An arginine on one helix of the target, an acetolactate synthase small subunit from unclassified Candidatus Omnitrophota, lay where the heavy and light chains of an antibody Fv met. All structures and binding outcomes here came from computation rather than measurement.

Target sequence: MASERHTISCLVENHFGVLSRVSGLISARGFNIDSLTVSTTEDPTISRMTIVVDADALKLEQVKHQLYRLIDVIDVQELREGAFIDRELLLARVNANGAARAELERVASQFGGKLADAGDRSVVIEASGDTKTLDRLVERLKPHGITKLVRTGRVALEK

Starting Fv: VH: EVQLVESGGGLVQPGGSLRLSCAASGYTFTRGNINWVRQAPGKGLEWVGWIRTRTGDTTYAADFKRRFTFSLDTSKSTAYLQMNSLRAEDTAVYYCAKYVAVEELPFDSVMVWGQGTLVTVSS VL: DIQMTQSPSSLSASVGDRVTITCSASQDINKVLNWYQQKPGKAPKVLIYFASNLLSGVPSRFSGSGSGTDFTLTISSLQPEDFATYYCQQDIVEPLTFGQGTKVEIK

In silico complex, binder last:
């Protein structure tokens, strides 16, 4: 069975230590996490975790069951492709000289981003968008030399 | 403290129906999912399924999916197991159970069980 | 579904004997296995969780071991109150499944 990226939306009680317990469980069961984001919801006593895992279908069912074993976990939903909206923020430092700077500005604009900083030898590109769009931006930036890449990880909301 | 009390068991004829109750106390009901497990006399334990108390979503073991239905009354902190088209092999003690955290492994839990309620299906 | 095969189905032993019960899973379940004790007319109670951890209040004569597919429950010195049926149960994935049970009887 081939591994795929799966997005899990997990509601948890906002109790001391809950993030540690969730991440500890996933790590102890040997699941590969691509990203994890967490923040409070509109109810400040409840937090939402968006967890992206690389797993096959059998392992995904194990992840969902294991999460429900945690007392602080209220709800676990897999967000299916096409049925959610996702966003992420990216910052990338990229090598640039005078000629390459103009090209990098054009690339950033194509992905709805901008130069957040421009130095003598490098620029910082800022962009926000869905994860797939930002992945394509990273691929367009690689030939120029990415020296540092920072991404927030996916936040997602079911349609 | 967490308490689960099953009720509604009794004698029923084959083909009949019965609704079991699981009254829960000692915790916030919508934050503690309810499992159902049964045990035929002199036999082993068999997981029937569970219901997520916040959403009402259900999962049934394959053998029960067509004849058994879980439901909730959150205002009474009670879960229900509706059993239809009962057969003699459905004779069992029915338990409800939920996970409770353990201190020794902060990311682990064990089930706490009710006392069970006996269902007897006989002609 | 993950099949749990427990052995023996029953055993007789004397007070003070060392008792060993085995449990095999049809697939890798990591260490996500519980051992239950059940006395006649009572609900099962957990003795051991995550293969080897004793629940608070369980006597230290009980121990568990194993990972992957093969697991063992040991009672180091059987006591009169240990007459019961013992079940293993995997908790890695739904449906939750139990071994067929081991009835422990005293001679």
């Amino acid at each position: 069975m081939a591994s795929e990226r799966h997005t899990i939306s997990c509601l948890v009680e906002n109790h001391f230590g809950v993030l540690s317990r969730v991440s500890g469980l996933i790590s102890a069961r040997g699941f590969n996490i691509d990203s994890l984001t967490v923040s409070t919801t509109e109810d400040p006593t409840i937090s939402r975790m968006t967890i992206v895992v690389d797993a096959d279908a059998l392992k995904l069912e194990q992840v969902k069951h294991q999460l429900y074993r945690l007392i602080d976990v209220i709800d676990v939903q897999e967000l299916r492709e096409g049925a959610f909206i996702d966003r992420e923020l990216l910052l990338a430092r990229v090598n640039a000289n005078g000629a390459a700077r103009a090209e990098l500005e054009r690339v950033a604009s194509q992905f709805g981003g901008k130069l957040a900083d421009a130095g003598d030898r490098s620029v910082v590109i800022e962009a926000s968008g869905d994860t797939k769009t930002l992945d394509r931006l990273v691929e367009r930036l690689k030939p120029h030399g990415i020296t540092k890449l920072v991404r927030t990880g996916r936040v997602a909301l079911e349609k | 403290e967490v308490q689960l009390v099953e009720s509604g068991g009794g004698l029923v004829q084959p083909g009949g129906s019965l609704r079991l109750s699981c009254a829960a106390s000692g915790y916030t009901f919508t934050r503690g999912n309810i499992n159902w497990v049964r045990q035929a006399p002199g036999k082993g334990l068999e997981w029937v399924g569970w219901i997520r108390t916040r959403t009402g979503d259900t999962t049934y073991a394959a053998d029960f999916k067509r004849r058994f239905t879980f439901s909730l009354d959150t205002s009474k902190s009670t879960a229900y197991l509706q059993m239809n088209s009962l057969r003699a092999e459905d004779t069992a003690v029915y338990y409800c159970a939920k996970y409770v955290a353990v201190e020794e492994l902060p990311f682990d839990s064990v089930m706490v069980w009710g006392q069970g309620t006996l269902v007897t299906v006989s002609s | 579904d993950i099949q749990m095969t427990q052995s023996p189905s029953s055993l007789s032993a004397s007070v003070g004997d060392r008792v060993t019960i085995t449990c095999s899973a049809s697939q890798d379940i990591n260490k996500v296995l519980n051992w239950y004790q059940q006395k006649p007319g009572k609900a099962p109670k957990v003795l051991i969780y995550f293969a080897s951890n004793l629940l608070s209040g369980v006597p230290s004569r009980f121990s568990g071991s194993g990972s992957g597919t093969d697991f063992t429950l040991t009672i180091s010195s059987l006591q009169p109150e240990d007459f019961a049926t013992y079940y293993c149960q995997q908790d890695i994935v739904e449906p939750l499944t139990f071994g067929q049970g081991t009835k422990v009887e005293i001679k």

Numbering is sequential along each chain. Antibody residues are marked heavy or light, and unmarked residues belong to the target. At the start, that arginine, Arg69, formed salt bridges with heavy Asp108 and light Asp91. Light CDR3 lay along the same helix, heavy Phe107 rested on a second helix spanning Arg21 to Arg29, and heavy CDR1 and CDR2 reached the strands. Each mutant was compared with its parent, the best design up to that point.

Heavy Y99G/S109V, in CDR3, was less likely to bind, by the model. Heavy Tyr99 had packed against Arg69 and heavy Ser109 had hydrogen-bonded to it, and neither replacement did so. The pose shifted and heavy Asp108 lost its salt bridges, suggesting a weakened hold on the arginine.

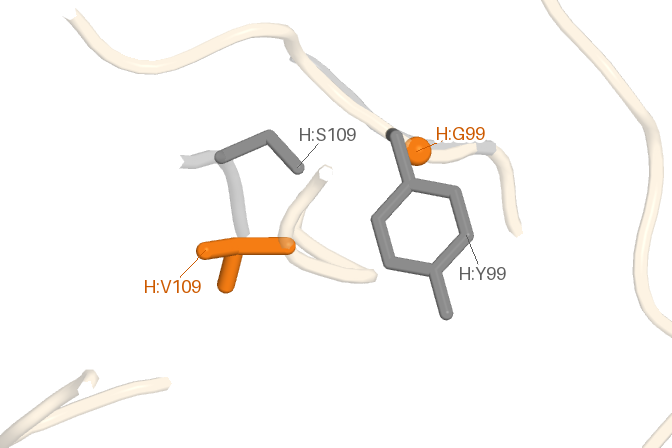
Heavy Y99G/S109V, with the old binder laid onto the new pose and no target residue near enough to draw; close-ups show old side chains gray, new ones orange and target residues blue. Only one of the repeated predictions is pictured each time, with dashes for its possible hydrogen bonds; the text follows the consensus of the predictions, so the two can differ.

Light I92L/L96R, in CDR3, was inferior by the score. Light Leu92 stayed against Gln62 but lacked the backbone hydrogen bond to Gln66. Light Arg96 only grazed His65, where the leucine had packed, and brought a probably unwelcome positive charge near Arg69.

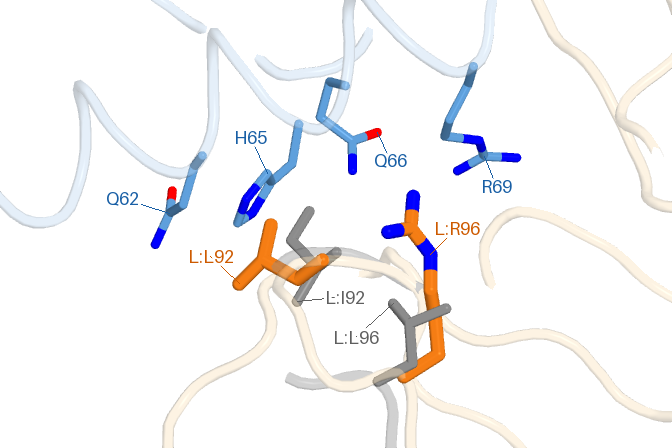
Light I92L/L96R with target Gln62, His65, Gln66 and Arg69.

With heavy Y99S/D108Y, binding became less likely in the model. Heavy Ser99 exchanged packing on Arg69 for a hydrogen bond, while heavy Tyr108 found no stable partner. Losing the aspartate's salt bridges to Arg29 and Arg69 was a plausible cost.

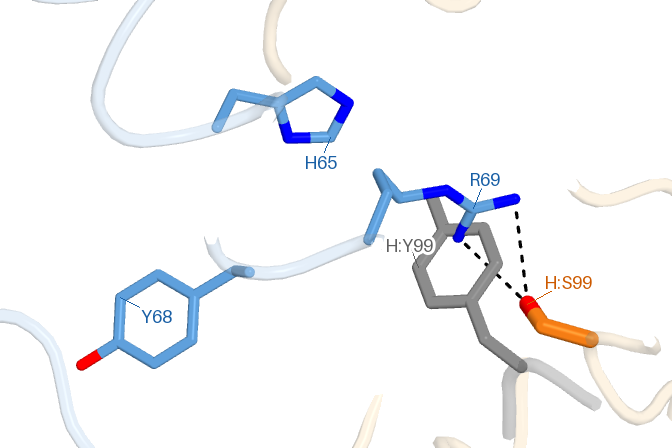
Heavy Y99S with target His65, Tyr68 and Arg69.

The score put heavy R52Q/T55S, in CDR2, below the parent. Heavy Gln52 still packed on Tyr68, and heavy position 55 had no lasting contact either way, so local contacts explained little. The pose moved, however, drawing heavy Phe107 off Leu25 and Ala28.

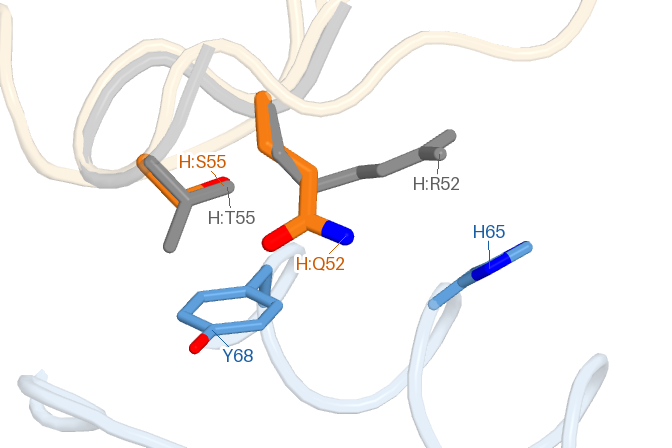
Heavy R52Q/T55S with target His65 and Tyr68, the old binder laid onto the new pose.

Heavy P106L/D108G, in CDR3, also lowered the modelled likelihood of binding. Heavy Leu106 only brushed Arg21, against which the proline had packed. Glycine at heavy 108, like tyrosine before it, could not pair with Arg29 or Arg69, again pointing to a need for the acid.

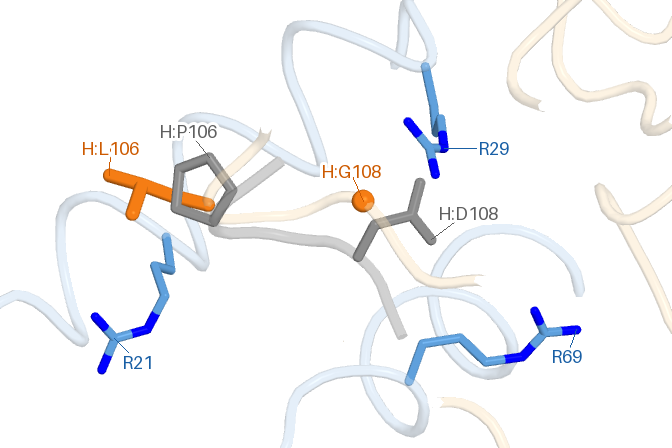
Heavy P106L/D108G with target Arg21, Arg29 and Arg69.

Heavy R31F/light F50L scored as inferior. In heavy CDR1, a salt bridge to Glu13 gave way to hydrophobic packing on Ile71. In light CDR2, the leucine scarcely reached Arg29, which the aromatic ring had covered. Heavy Asp108 also let go of Arg69.

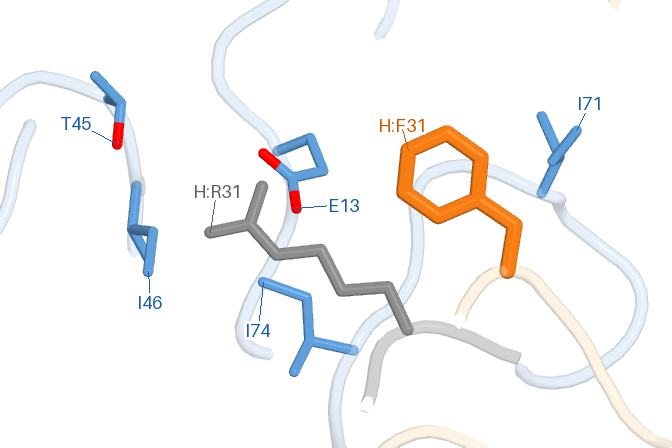
Heavy R31F with target Glu13, Ile46, Ile71 and Ile74.

Heavy Y99P/S109N was about as likely to bind as the parent, by the model. In a shifted pose, heavy Pro99 packed on Ile71 instead of Arg69, and heavy Asn109 made only glancing contacts. New hydrogen bonds to the backbone of Tyr68, Val73 and Arg29 may have offset the losses. The starting design remained the parent.

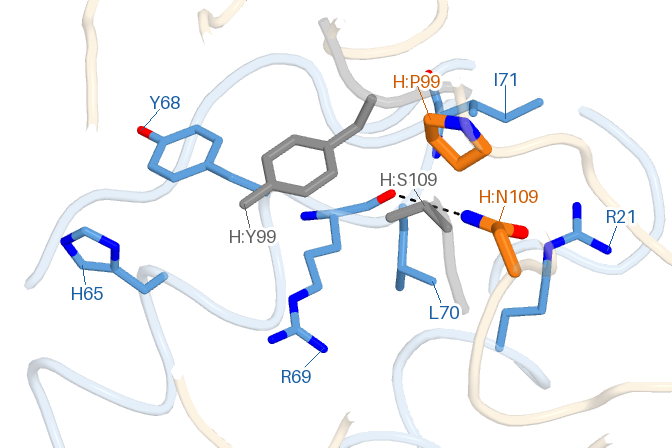
Heavy Y99P/S109N with target Tyr68, Arg69, Leu70 and Ile71.

Heavy A101R/light E94G, one substitution in each CDR3, was superior by the score and became the parent. Heavy Ala101 had hardly reached Ile71, whereas the long arginine packed on Ile71 and Arg21 and formed a salt bridge with Asp72, despite Arg21's like charge. Light Gly94 gave up the glutamate's packing and hydrogen bond with His65. The added reach at heavy 101 looked helpful, though the pair could not be separated here.

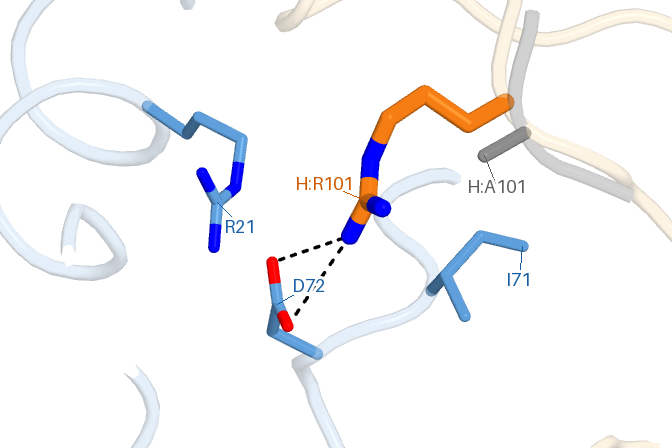
Heavy A101R with target Arg21, Ile71 and Asp72.

The model rated heavy W50M/light D91S less likely to bind. In heavy CDR2, the methionine lost the tryptophan's packing on Tyr68. Light Ser91 could hydrogen-bond to Arg69 but not balance its charge, and it no longer bonded to His65. New salt bridges to Glu13 and Asp72 apparently did not compensate.

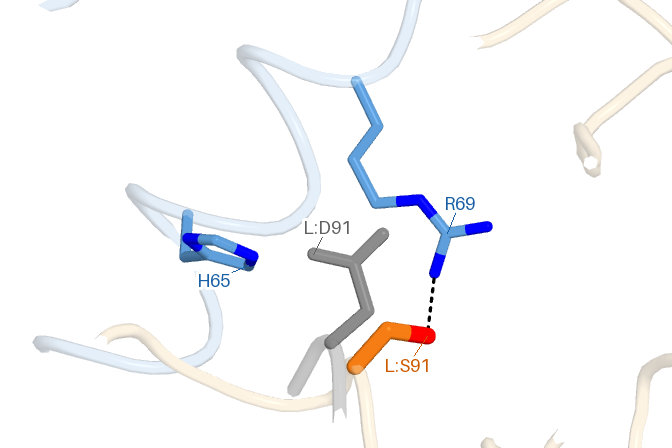
Light D91S with target His65 and Arg69.

Heavy D57R, in CDR2, was more likely to bind, by the model, and was carried forward. The aspartate had sat near Asp75, acid facing acid, and arginine turned that likely repulsion into a salt bridge. Heavy Arg31 also paired with Asp72, and heavy Arg54 with Glu13. As a lone substitution, it was direct evidence that this acidic edge favored positive charge.

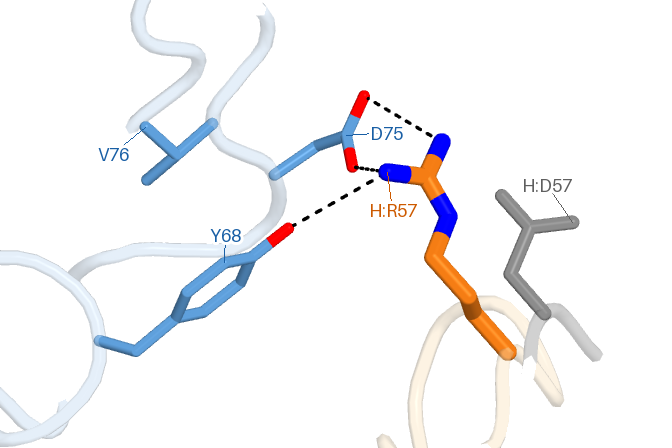
Heavy D57R with target Tyr68, Asp75 and Val76.

Heavy S109D/light V93H proved inferior by the score. Light His93 extended the valine's packing on Glu61 and Gln62 to Leu58. Heavy Asp109, however, lost the serine's hydrogen bonds to Arg69 and formed no salt bridge, so opposite charge alone did not secure a contact. Heavy Arg101 also parted from Asp72.

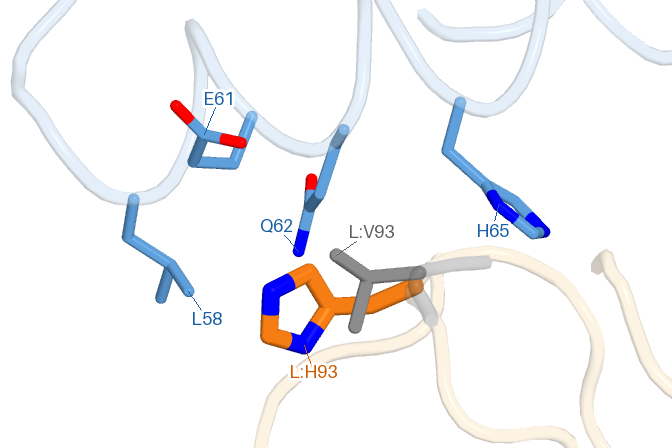
Light V93H with target Leu58, Glu61, Gln62 and His65.

For heavy R52S/light N30Y, the modelled likelihood of binding fell sharply. Heavy Ser52 seemed too short to pack on Tyr68 as the arginine had, while light Tyr30, in CDR1, made only marginal contact near Ala28, much like the asparagine. These changes did not readily explain so large a drop.

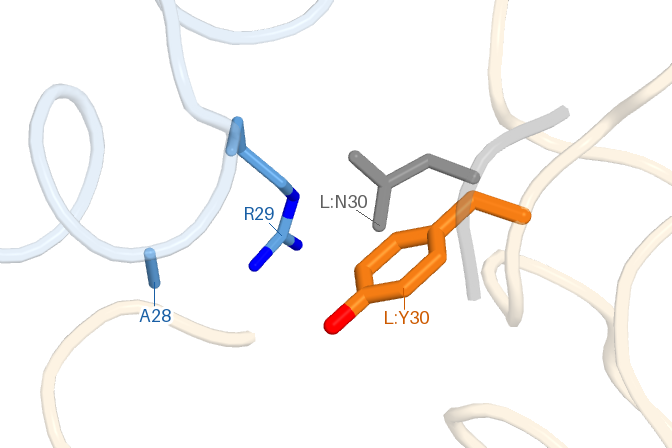
Light N30Y with target Ala28 and Arg29.

Heavy R101L/light V32Y fell below the parent by the score. Heavy Leu101 packed on Arg21 and Ile71 but could not pair with Asp72. Light Tyr32, in CDR1, added a hydrogen bond to Arg29 and packing on Gln66, yet heavy Phe107 left Arg21 and heavy Asp108 left Arg69. The larger ring may have unsettled heavy CDR3.

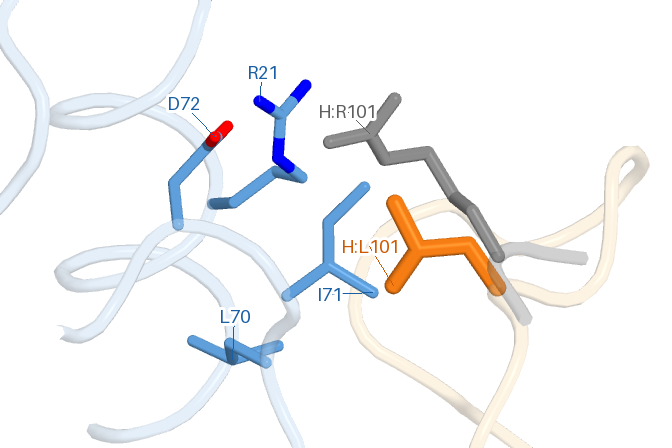
Heavy R101L with target Arg21, Leu70, Ile71 and Asp72.

Light V32H/F50W was far less likely to bind, by the model. Light His32 packed on and hydrogen-bonded to Arg29 and Gln66, light Trp50 kept the packing on Arg29, and light Asp91 lost a hydrogen bond to His65. The contacts did not account for the size of the fall, though crowding around Arg29 was possible.

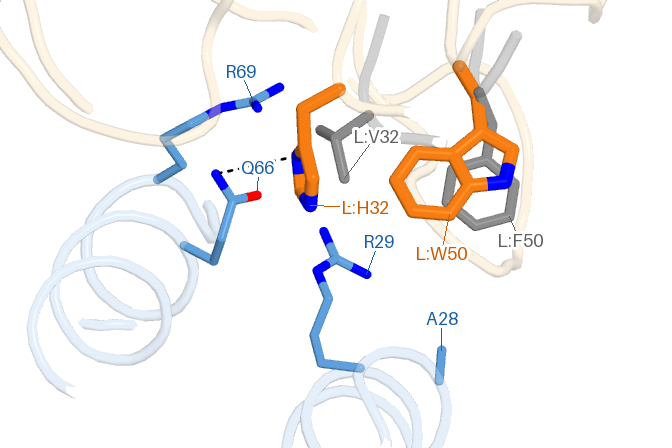
Light V32H/F50W with target Ala28, Arg29, Gln66 and Arg69.

Heavy R31Y/R101W scored level with the parent, which was retained. Heavy Tyr31 lost the salt bridges to Glu13 and Asp72 but packed on Glu13 and His15 and kept a hydrogen bond to His15. Heavy Trp101 covered Arg21 and Ile71 without pairing with Asp72. Broad aromatic packing apparently could stand in for charge at these positions.

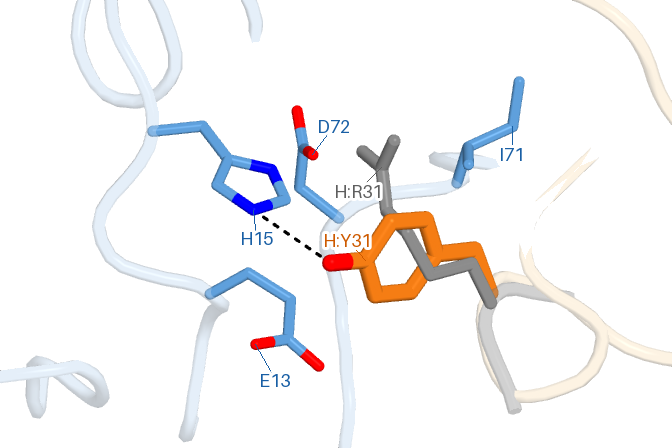
Heavy R31Y with target Glu13, His15, Ile71 and Asp72.

Heavy R52K/F107W raised the modelled likelihood of binding and became the parent. Heavy Lys52 kept the packing on Tyr68 and added hydrogen bonds to the backbone of Tyr68 and Val73. Heavy Trp107 laid a larger ring on the same patch of Arg21, Gly24, Leu25 and Ala28, where the small glycine and alanine presumably left room. Heavy Trp50 gained packing on His65 and Arg69. Either substitution could have driven the gain.

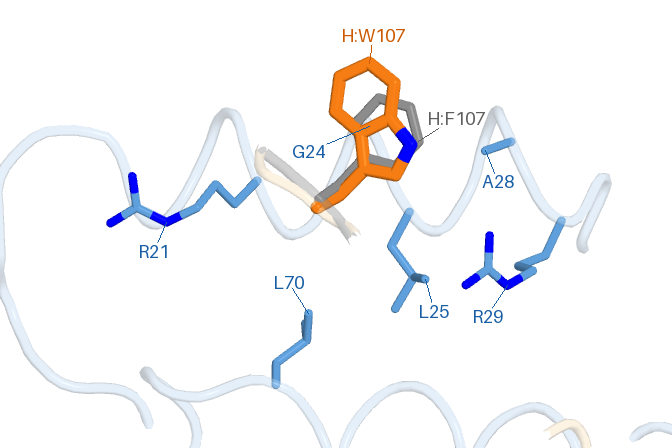
Heavy F107W with target Arg21, Gly24, Leu25 and Ala28.

Heavy R101G was inferior by the score. Glycine gave up the packing on Arg21 and Ile71 and the salt bridge to Asp72, and heavy Pro106 came off Arg21. This single substitution showed that the arginine contributed to predicted binding, although the earlier tryptophan suggested that bulk might matter as well as charge.

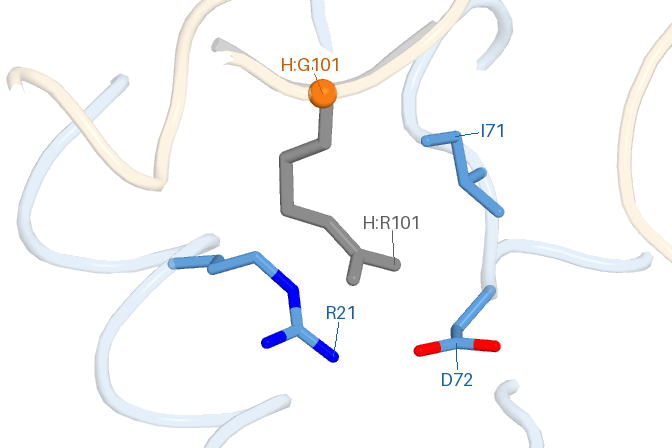
Heavy R101G with target Arg21, Ile71 and Asp72.

The best design overall carried heavy R52K/D57R/A101R/F107W and light E94G. By the model it was far more likely to bind than the starting Fv, and its interface was predicted with confidence.

Final Fv: VH: EVQLVESGGGLVQPGGSLRLSCAASGYTFTRGNINWVRQAPGKGLEWVGWIKTRTGRTTYAADFKRRFTFSLDTSKSTAYLQMNSLRAEDTAVYYCAKYVRVEELPWDSVMVWGQGTLVTVSS VL: DIQMTQSPSSLSASVGDRVTITCSASQDINKVLNWYQQKPGKAPKVLIYFASNLLSGVPSRFSGSGSGTDFTLTISSLQPEDFATYYCQQDIVGPLTFGQGTKVEIK

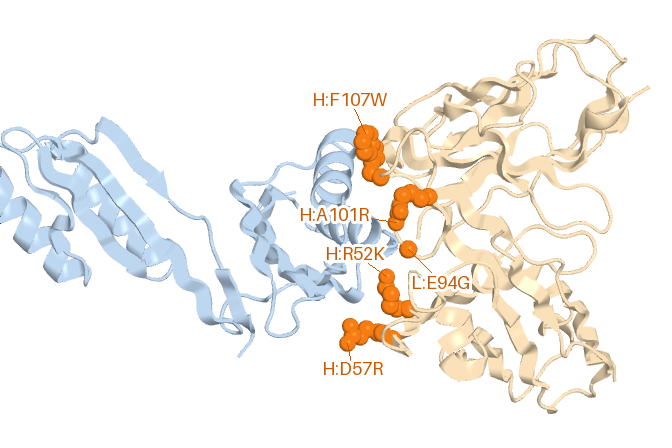
The final complex, with the target pale blue, the binder pale orange and side chains that differ from the start as orange spheres.

The predictions favored a binder that matched the site's two charged regions. Acids at heavy 108 and light 91 held Arg69, with the former also engaging Arg29. Across the site, arginines at heavy 57, 54 and 101 met Asp75, Glu13 and Asp72, and heavy 101 appeared to need a large side chain reaching Arg21 and Ile71. Between these regions, the favored design placed tryptophan at heavy 50 and a long, basic side chain at heavy 52 against Tyr68, and a large aromatic at heavy 107 over Gly24, Leu25 and Ala28. Light CDR3 secured His65 and Gln66 largely through its backbone.

The predictions argued against an acid facing Asp75 and against glycine at heavy 101. Less certainly, since the substitutions came in pairs, they disfavored removing either aspartate at Arg69, putting serine or glutamine at heavy 52, and replacing light Val32 or Phe50 beside Arg29, even when the replacement made more contacts.